Q: The target is a DUF3304 domain-containing protein from Novosphingobium endophyticum: MLPVAAFLGSSIPAGACIPPTMDVVNRISSVIVEGEFVISDGGAGAGYIVPKRVKKGKRLTRYEVRWDPHEEEKLQSHEIDCMVSIPESGTSEIFYLFRNSNKMFNIIGRAGR

The starting antibody Fv, numbered sequentially along each chain, is: VH: QVQLQESGPGLVAPSQSLSITCTVSGFSLRHQKINWVRQPPGKGLEWLGMITQRGSTNYNSALKSRLSISKDNSKSQVFLKMNSLHTDDTARYYCARSWVKSFDYWGQGTTLTVSS VL: DIVLTQSPASLSASVGETVTITCRASGNVDDDLAWYQQKQGKSPQLLVYYADTLADGVPSRFSGSGSGTQYSLKINSLQPEDFGSYYCQHSDSTTATFGGGTKLEIK

This is the structural model for those sequences.
Amino acid sequence: MLPVAAFLGSSIPAGACIPPTMDVVNRISSVIVEGEFVISDGGAGAGYIVPKRVKKGKRLTRYEVRWDPHEEEKLQSHEIDCMVSIPESGTSEIFYLFRNSNKMFNIIGRAGR
Amino acid sequence: QVQLQESGPGLVAPSQSLSITCTVSGFSLRHQKINWVRQPPGKGLEWLGMITQRGSTNYNSALKSRLSISKDNSKSQVFLKMNSLHTDDTARYYCARSWVKSFDYWGQGTTLTVSS
Amino acid sequence: DIVLTQSPASLSASVGETVTITCRASGNVDDDLAWYQQKQGKSPQLLVYYADTLADGVPSRFSGSGSGTQYSLKINSLQPEDFGSYYCQHSDSTTATFGGGTKLEIK
Repeated sequence: MLPVAAFLGSSIPAGACIPPTMDVVNRISSVIVEGEFVISDGGAGAGYIVPKRVKKGKRLTRYEVRWDPHEEEKLQSHEIDCMVSIPESGTSEIFYLFRNSNKMFNIIGRAGR
Repeated sequence: QVQLQESGPGLVAPSQSLSITCTVSGFSLRHQKINWVRQPPGKGLEWLGMITQRGSTNYNSALKSRLSISKDNSKSQVFLKMNSLHTDDTARYYCARSWVKSFDYWGQGTTLTVSS
Repeated sequence: DIVLTQSPASLSASVGETVTITCRASGNVDDDLAWYQQKQGKSPQLLVYYADTLADGVPSRFSGSGSGTQYSLKINSLQPEDFGSYYCQHSDSTTATFGGGTKLEIK
């Protein structure tokens, strides 16, 4: 099974922005966690989630999150609009995480409490 | 090396205004919220207000009419102003960084004495 | 507006004893409850967040517990460096409030 477009993020062809359904997001998420997102280095696309409650997956002290800040700039400027937006630091939500390495995650879904 | 440091006038007369500066380092005010907290001598902690990443503010409802918080991201500074000072405003004033619905880093505080 | 009531207001204990400090909220705070230690003449330091999670570097003799409106901080096997004041705090990310504090003194 290949990764869905959301966690491939930066590789989506022009005009082929297909976000995954919530059914897919739920299945492929290795972690579903309620917690607070913290930006550690916005210029490098680095932050983490401090878990309050883990709904799926292994509980860690924090979940290291990475994103491409160049693609985030395009989303904010409305050059693309189908990717999961990166929250402000301090945002408390339910996060759907795809594990892209042993300790690194991508946010592939977000939901309010 | 996250650090916060407060600086202020030390002694102020009643009815005058207070201005205290919080200088931060090791993180960006563009990404983090800052809170102000005070502590009268021998008493507990009182939250005064906060400023968000985008500059929105929230204040302790009992003090809101006298408080103003602002910041300068490029100087890494947050400012607390308080008008119409009373002797009851005598306290140590802290700034603190928000983290997971708590405050993870605090400055050392600066003492304000309001006395005629 | 949430009001936090700490008890006791002061407490005397000996090194090696176990103490419990409580914090009662006027409404459900849903584990958004933190604990701070403040030593005489120093700034507060975060001990516990999310009701039961120790901050980095905090000794395991500290533990937080509770839910809803009732929360506790427990200190096992008190050490000389544990004496000082303790505060609970609730924050909903836009406002914050502190409990009245508990002064822990050496007997």

A: All structures and effects on binding here are computed predictions, not measurements.

Q: What happens with VH Arg54 to Phe and VH Lys101 to Asn?

A: Arg54 rests against target Glu88, while Lys101 makes a backbone hydrogen bond to target Glu36. Predicted affinity falls sharply. The model cannot place the variant reliably, so contacts offer no explanation.

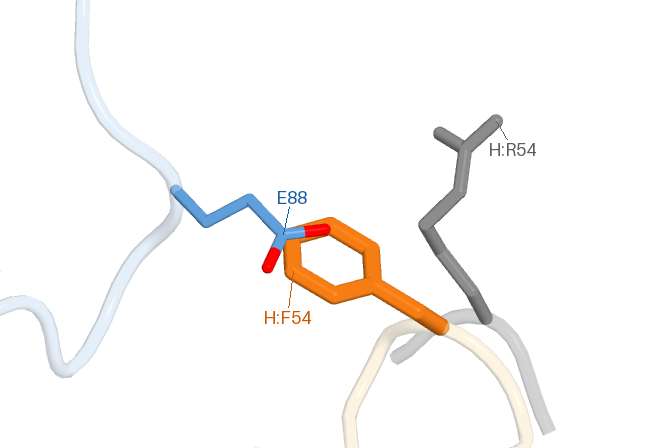
VH Arg54 to Phe near target Glu88, overlaid on the reference pose, with the old side chain gray, the new orange and target residues blue. Dashes in these pictures mark polar contacts in a single prediction; the discussion ignores those that don't recur across predictions.

Q: How about VH Arg30 to Thr, Gln32 to Arg and Gln53 to Leu, with VL Val29 to Ile?

A: Both glutamines hydrogen-bond to target Ser89, and Gln32 also to target Ile39; the other two lack steady contacts. This ranks far worse than the reference, still the starting design. Its pose is uncertain, and no single mutation can be blamed.

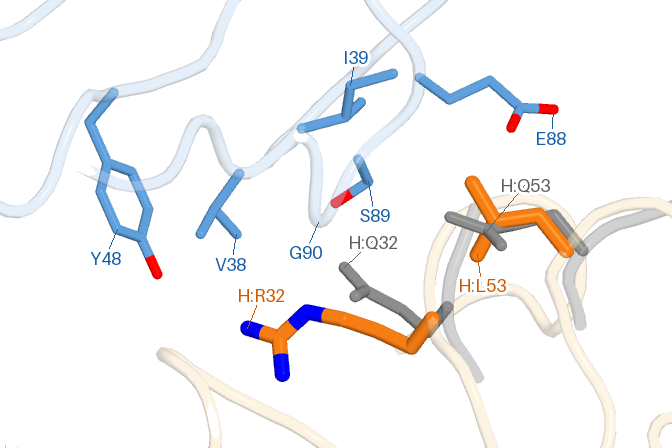
VH Gln32 to Arg and Gln53 to Leu, overlaid near target Ile39 and Ser89.

Q: And VH Lys33 to Arg and Val100 to Lys, with VL Asp31 to Asn and Tyr50 to Trp?

A: On the target, Lys33 grazes Ser89, Val100 meets Glu36 and Val50, Asp31 pairs with Arg53, and Tyr50 covers Val50 through Lys52. A much weaker binder is expected, with no dependable pose. Extra positive charge may suit this basic patch poorly.

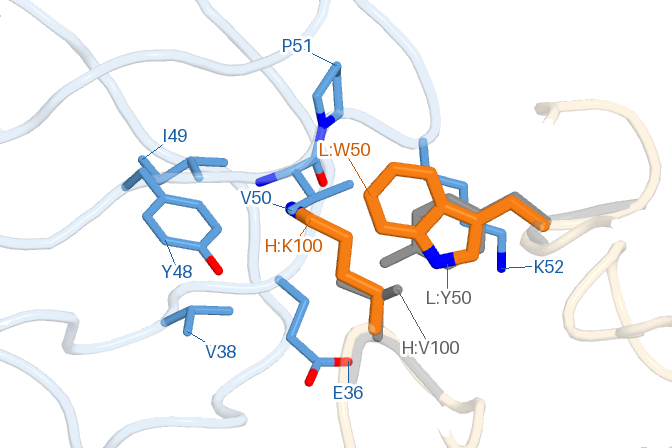
VL Tyr50 to Trp and VH Val100 to Lys, overlaid near target Glu36 and Val50.

Q: What of VH Arg54 to His and Lys101 to Tyr, with VL Asp30 to Arg and Thr53 to Ile?

A: The VH pair contact target Glu88 and Glu36, Asp30 salt-bridges target Lys52 and Arg53, and Thr53 brushes target Arg59. The variant is far inferior by the score. Its placement is unclear, but arginine could repel Asp30's former partners.

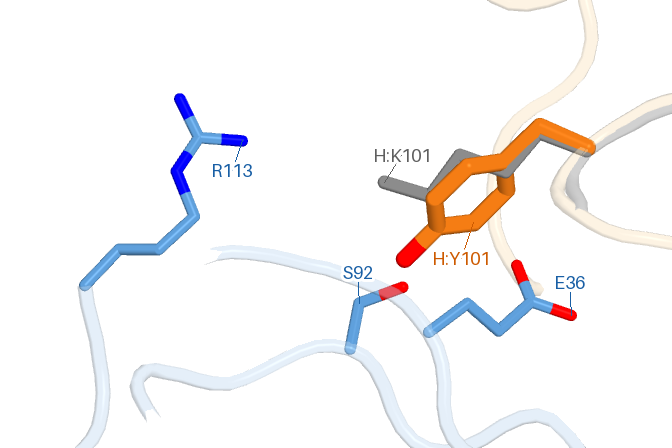
VH Lys101 to Tyr, overlaid near target Glu36 and Arg113.

Q: What do VH Gln32 to Ile and VL Asp32 to Leu do?

A: Gln32 hydrogen-bonds to target Ile39 and Ser89, and Asp32 pairs with target Lys52. The combination is predicted to be very harmful. No trustworthy pose emerges, perhaps because hydrocarbon side chains cannot replace those polar bonds.

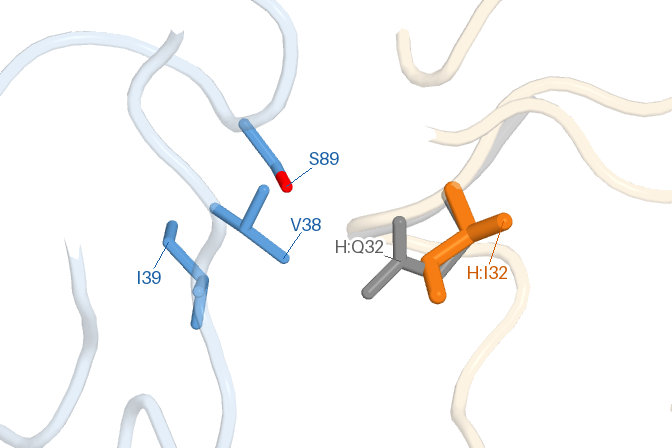
VH Gln32 to Ile, overlaid near target Ile39 and Ser89.

Q: And VL Asp30 to Glu, Tyr49 to Trp, Tyr50 to Arg and Asp56 to Gly?

A: Asp30 engages target Lys52 and Arg53, both tyrosines lie against target Val50, and Asp56 skims target Arg62. Predicted affinity falls steeply, leaving the geometry unresolved. Disturbed tyrosine packing may contribute.

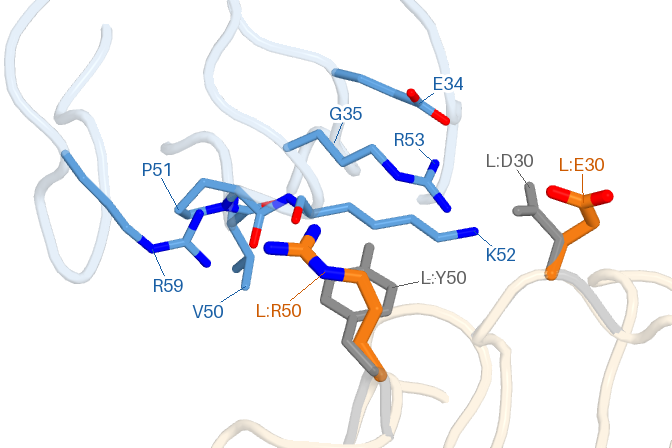
VL Tyr50 to Arg and Asp30 to Glu, overlaid near target Val50, Lys52 and Arg53.

Q: How do VH Gln53 to Leu and VL Asp31 to Glu fare?

A: Gln53 hydrogen-bonds to the backbone of target Ser89, and Asp31 salt-bridges target Arg53. This trial ranks better and becomes the reference. Leu53 lies against target Glu88, while Glu31 keeps the bridge. Leucine may suit the glutamate's carbon stem, though neither mutation is tested alone, and Leu53 also appeared in an earlier losing combination.

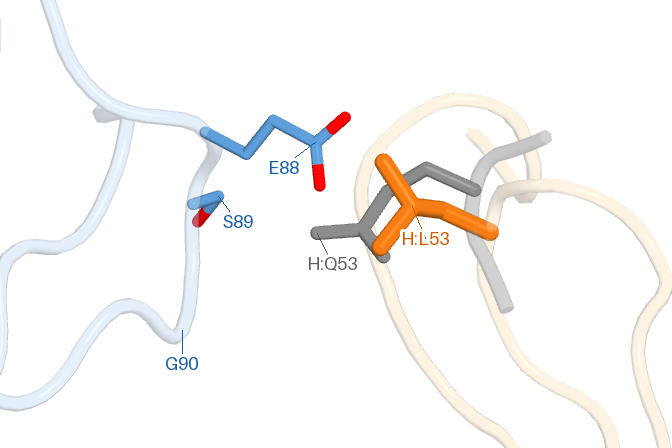
VH Gln53 to Leu beside target Glu88 and Ser89.

Q: What about reverting both, VH Leu53 to Gln and VL Glu31 to Asp, while adding VH Gln32 to Arg and Trp99 to Glu?

A: Besides the contacts just described, Gln32 now only grazes target Ile39 and Ser89, while Trp99 meets target Val38 and hydrogen-bonds to target Tyr48. The result ranks far worse, without a clear pose. Replacing a large ring with a charge beside valine is a plausible cause.

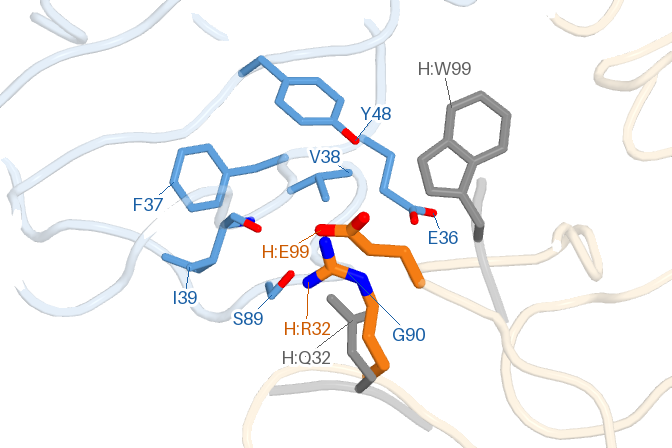
VH Trp99 to Glu and Gln32 to Arg, overlaid near target Val38, Ile39 and Tyr48.

Q: And VH Leu53 to His with VL Tyr50 to Glu?

A: Leu53 touches target Glu88; Tyr50 spans target Val50, Pro51 and Lys52. This is expected to be a far weaker binder. The arrangement is uncertain, but glutamate probably cannot replace tyrosine's broad surface.

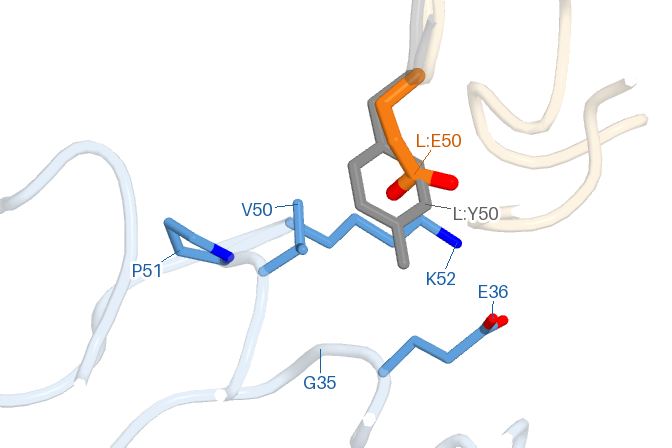
VL Tyr50 to Glu, overlaid near target Val50, Pro51 and Lys52.

Q: What follows from VH Leu53 to Thr and VL Asp56 to Thr?

A: Leu53 sits against target Glu88, and Asp56 just reaches target Arg62. Predicted affinity falls a long way. No reliable pose results, and these modest contacts do not readily explain so large a drop.

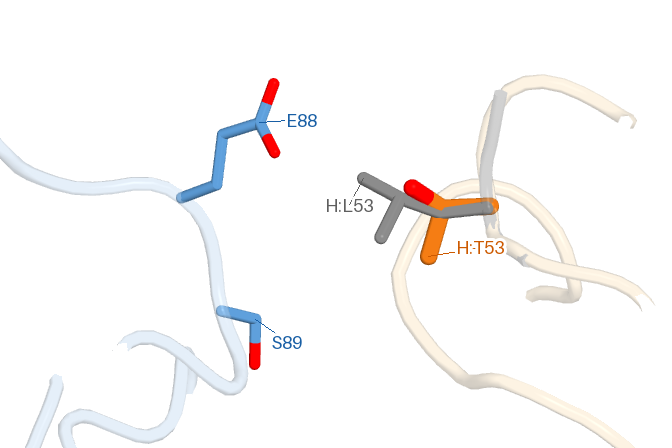
VH Leu53 to Thr, overlaid near target Glu88 and Ser89.

Q: How about VH Leu53 to Phe and Arg54 to Leu, with VL Asp32 to Ser and Tyr49 to Gly?

A: Both VH residues contact target Glu88, Asp32 pairs with target Lys52, and Tyr49 meets target Val50. By the score this is greatly inferior, and its pose is unsettled. Losing the Arg54 and Asp32 salt bridges, plus a ring, may be responsible.

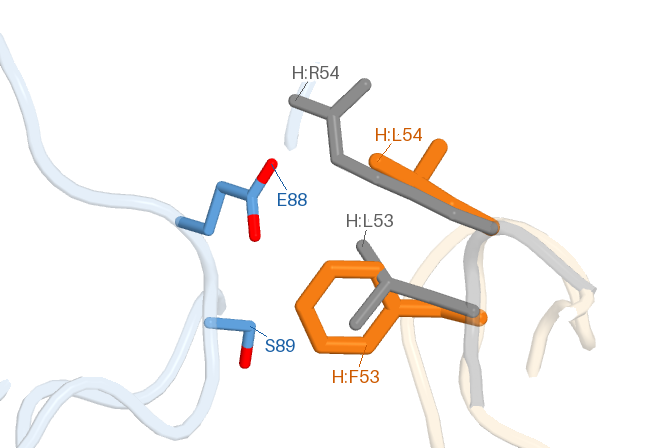
VH Leu53 to Phe and Arg54 to Leu, overlaid near target Glu88 and Ser89.

Q: And VL Asp30 to Leu with VL Glu31 to Asn?

A: Both acids pair with target Arg53, and Asp30 also with target Lys52. Replacing them is predicted to be very harmful. The model finds no convincing placement, probably because neutral side chains forfeit that attraction.

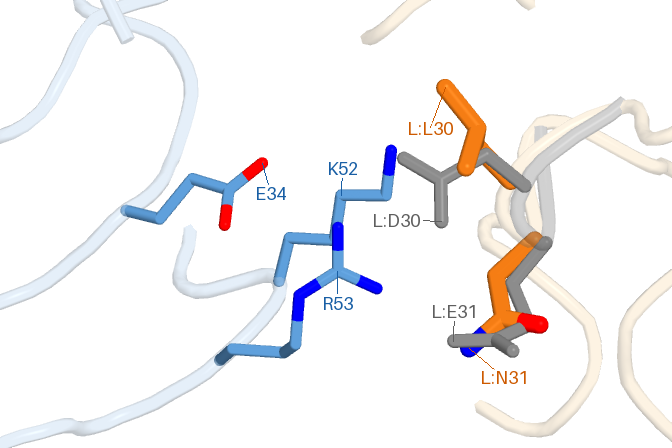
VL Asp30 to Leu and Glu31 to Asn, overlaid near target Lys52 and Arg53.

Q: What of VH Gln32 to Arg, Thr57 to Ala and Lys101 to Ser, with VL Glu31 to Asp?

A: Gln32 grazes target Ile39 and Ser89, Thr57 has no steady partner, Lys101 sits near like-charged target Lys52, and Glu31 pairs with target Arg53. Predicted affinity rises, and all four mutations enter the reference.

Arg32 hydrogen-bonds to target Ile39's backbone and salt-bridges target Asp41. Ser101 brushes target Glu36, Asp31 keeps its bridge, and Ala57 stays uninvolved. VH Phe27 and Leu53 gain packing against target Asp41 and Ser89, respectively. The new bridge and reduced repulsion may both help, but Arg32 also featured in two losing trials, so any benefit seems to depend on context.

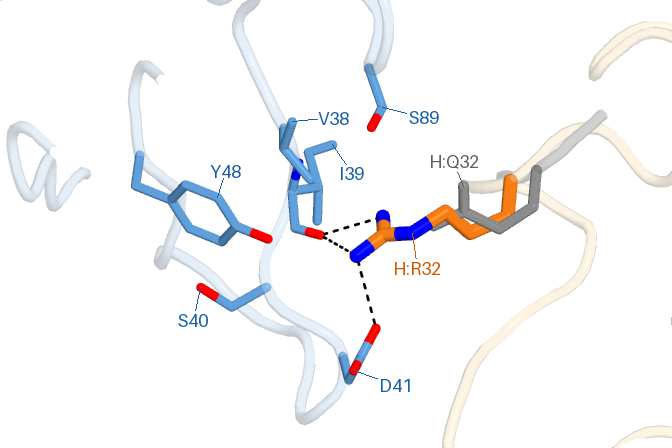
VH Gln32 to Arg beside target Ile39, Asp41 and Ser89.

Q: What happens with VH Phe27 to Leu and VL Tyr50 to Arg?

A: Phe27 leans on target Asp41, and Tyr50 covers target Val50 through Lys52. The pair ranks worse. Leu27 hardly reaches Asp41, and Arg50 hydrogen-bonds to the target backbone but brings positive charge beside Lys52. VH Leu53 and Trp99 also lose packing. Repulsion and a looser fit probably outweigh the added bonds.

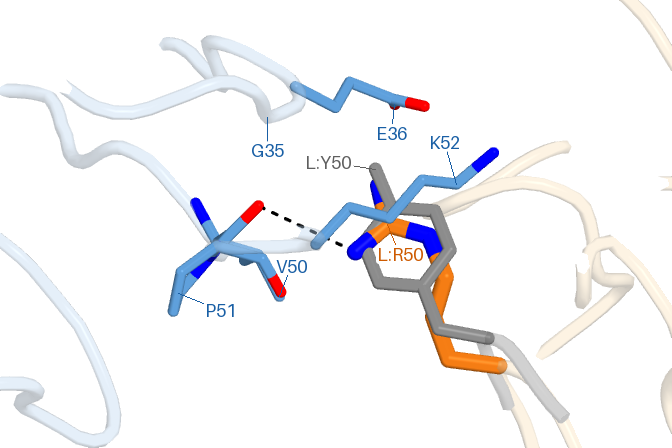
VL Tyr50 to Arg beside target Val50, Pro51 and Lys52.

Q: And VH Phe27 to Leu, Leu53 to His and Arg97 to Trp, with VL Asp31 to Leu?

A: Phe27 and Arg97 engage target Asp41, Leu53 meets target Glu88 and Ser89, and Asp31 pairs with target Arg53. Much weaker binding is expected. The pose is doubtful, but removing the Arg97 and Asp31 salt bridges is a likely cost.

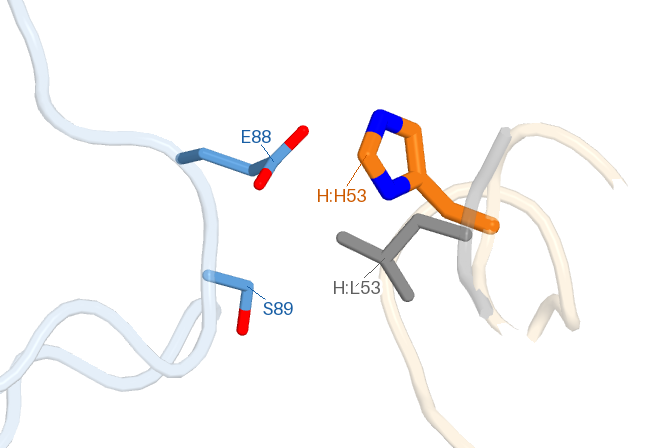
VH Leu53 to His, overlaid near target Glu88 and Ser89.

Q: How about VH His31 to Tyr, Arg97 to Asn and Val100 to Trp, with VL Tyr50 to Gln?

A: On the target, His31 contacts Ile39 and Ser89, Arg97 pairs with Asp41, and Val100 and Tyr50 share Val50. This ranks far worse, with no secure placement. Crowding from tryptophan or the lost salt bridge could contribute.

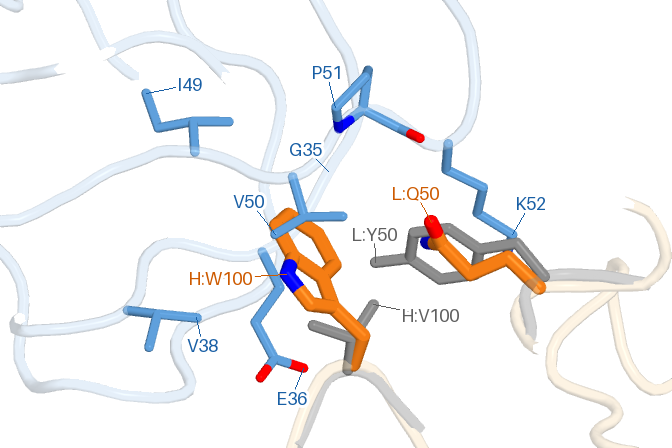
VH Val100 to Trp and VL Tyr50 to Gln, overlaid near target Glu36 and Val50.

Q: What do VL Val29 to Ile and Thr53 to Asn do?

A: Val29 makes no lasting contact, and Thr53 skims target Arg59. The pair is predicted to be harmless, ranking about level, so the reference stays. Asn53 hydrogen-bonds to Arg59, perhaps merely replacing a bond to water.

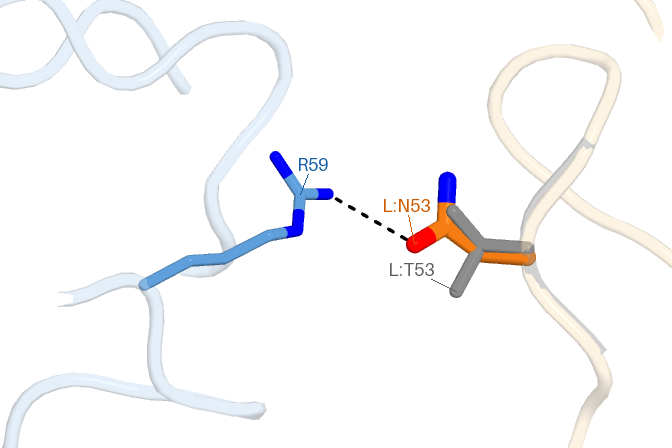
VL Thr53 to Asn beside target Arg59.

Q: Which design ranks best overall?

A: The one carrying VH Gln32 to Arg, Gln53 to Leu, Thr57 to Ala and Lys101 to Ser, with VL back at its starting sequence. It ranks far better than the start and has a confidently predicted interface: VH: QVQLQESGPGLVAPSQSLSITCTVSGFSLRHRKINWVRQPPGKGLEWLGMITLRGSANYNSALKSRLSISKDNSKSQVFLKMNSLHTDDTARYYCARSWVSSFDYWGQGTTLTVSS VL: DIVLTQSPASLSASVGETVTITCRASGNVDDDLAWYQQKQGKSPQLLVYYADTLADGVPSRFSGSGSGTQYSLKINSLQPEDFGSYYCQHSDSTTATFGGGTKLEIK

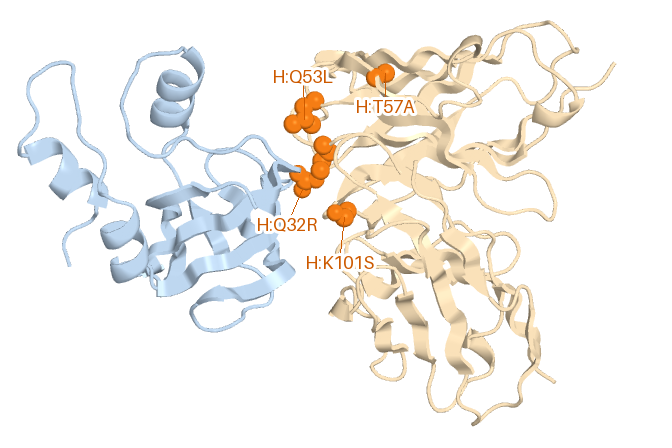
The final complex, with the target pale blue, the binder pale orange and side chains that differ from the start as orange spheres.

Q: What does this target want from a binder?

A: The predictions favor matched charges around a packed center. That means acids at VL positions 30, 31 and 32 facing target Lys52 and Arg53, VH Arg32 and Arg97 facing target Asp41, and VH Arg54 facing target Glu88. Between them, VH Trp99 and Val100 and VL Tyr49 and Tyr50 supply aromatic or nonpolar surface over the strands around target Val50. VH Phe27, His31 and Leu53 add packing against the target's loops.

Because mutations always come in groups, individual roles remain inferences. Still, the predictions disfavor neutralizing the salt bridges, replacing the central rings, or putting positive charge beside target Lys52 and Arg53.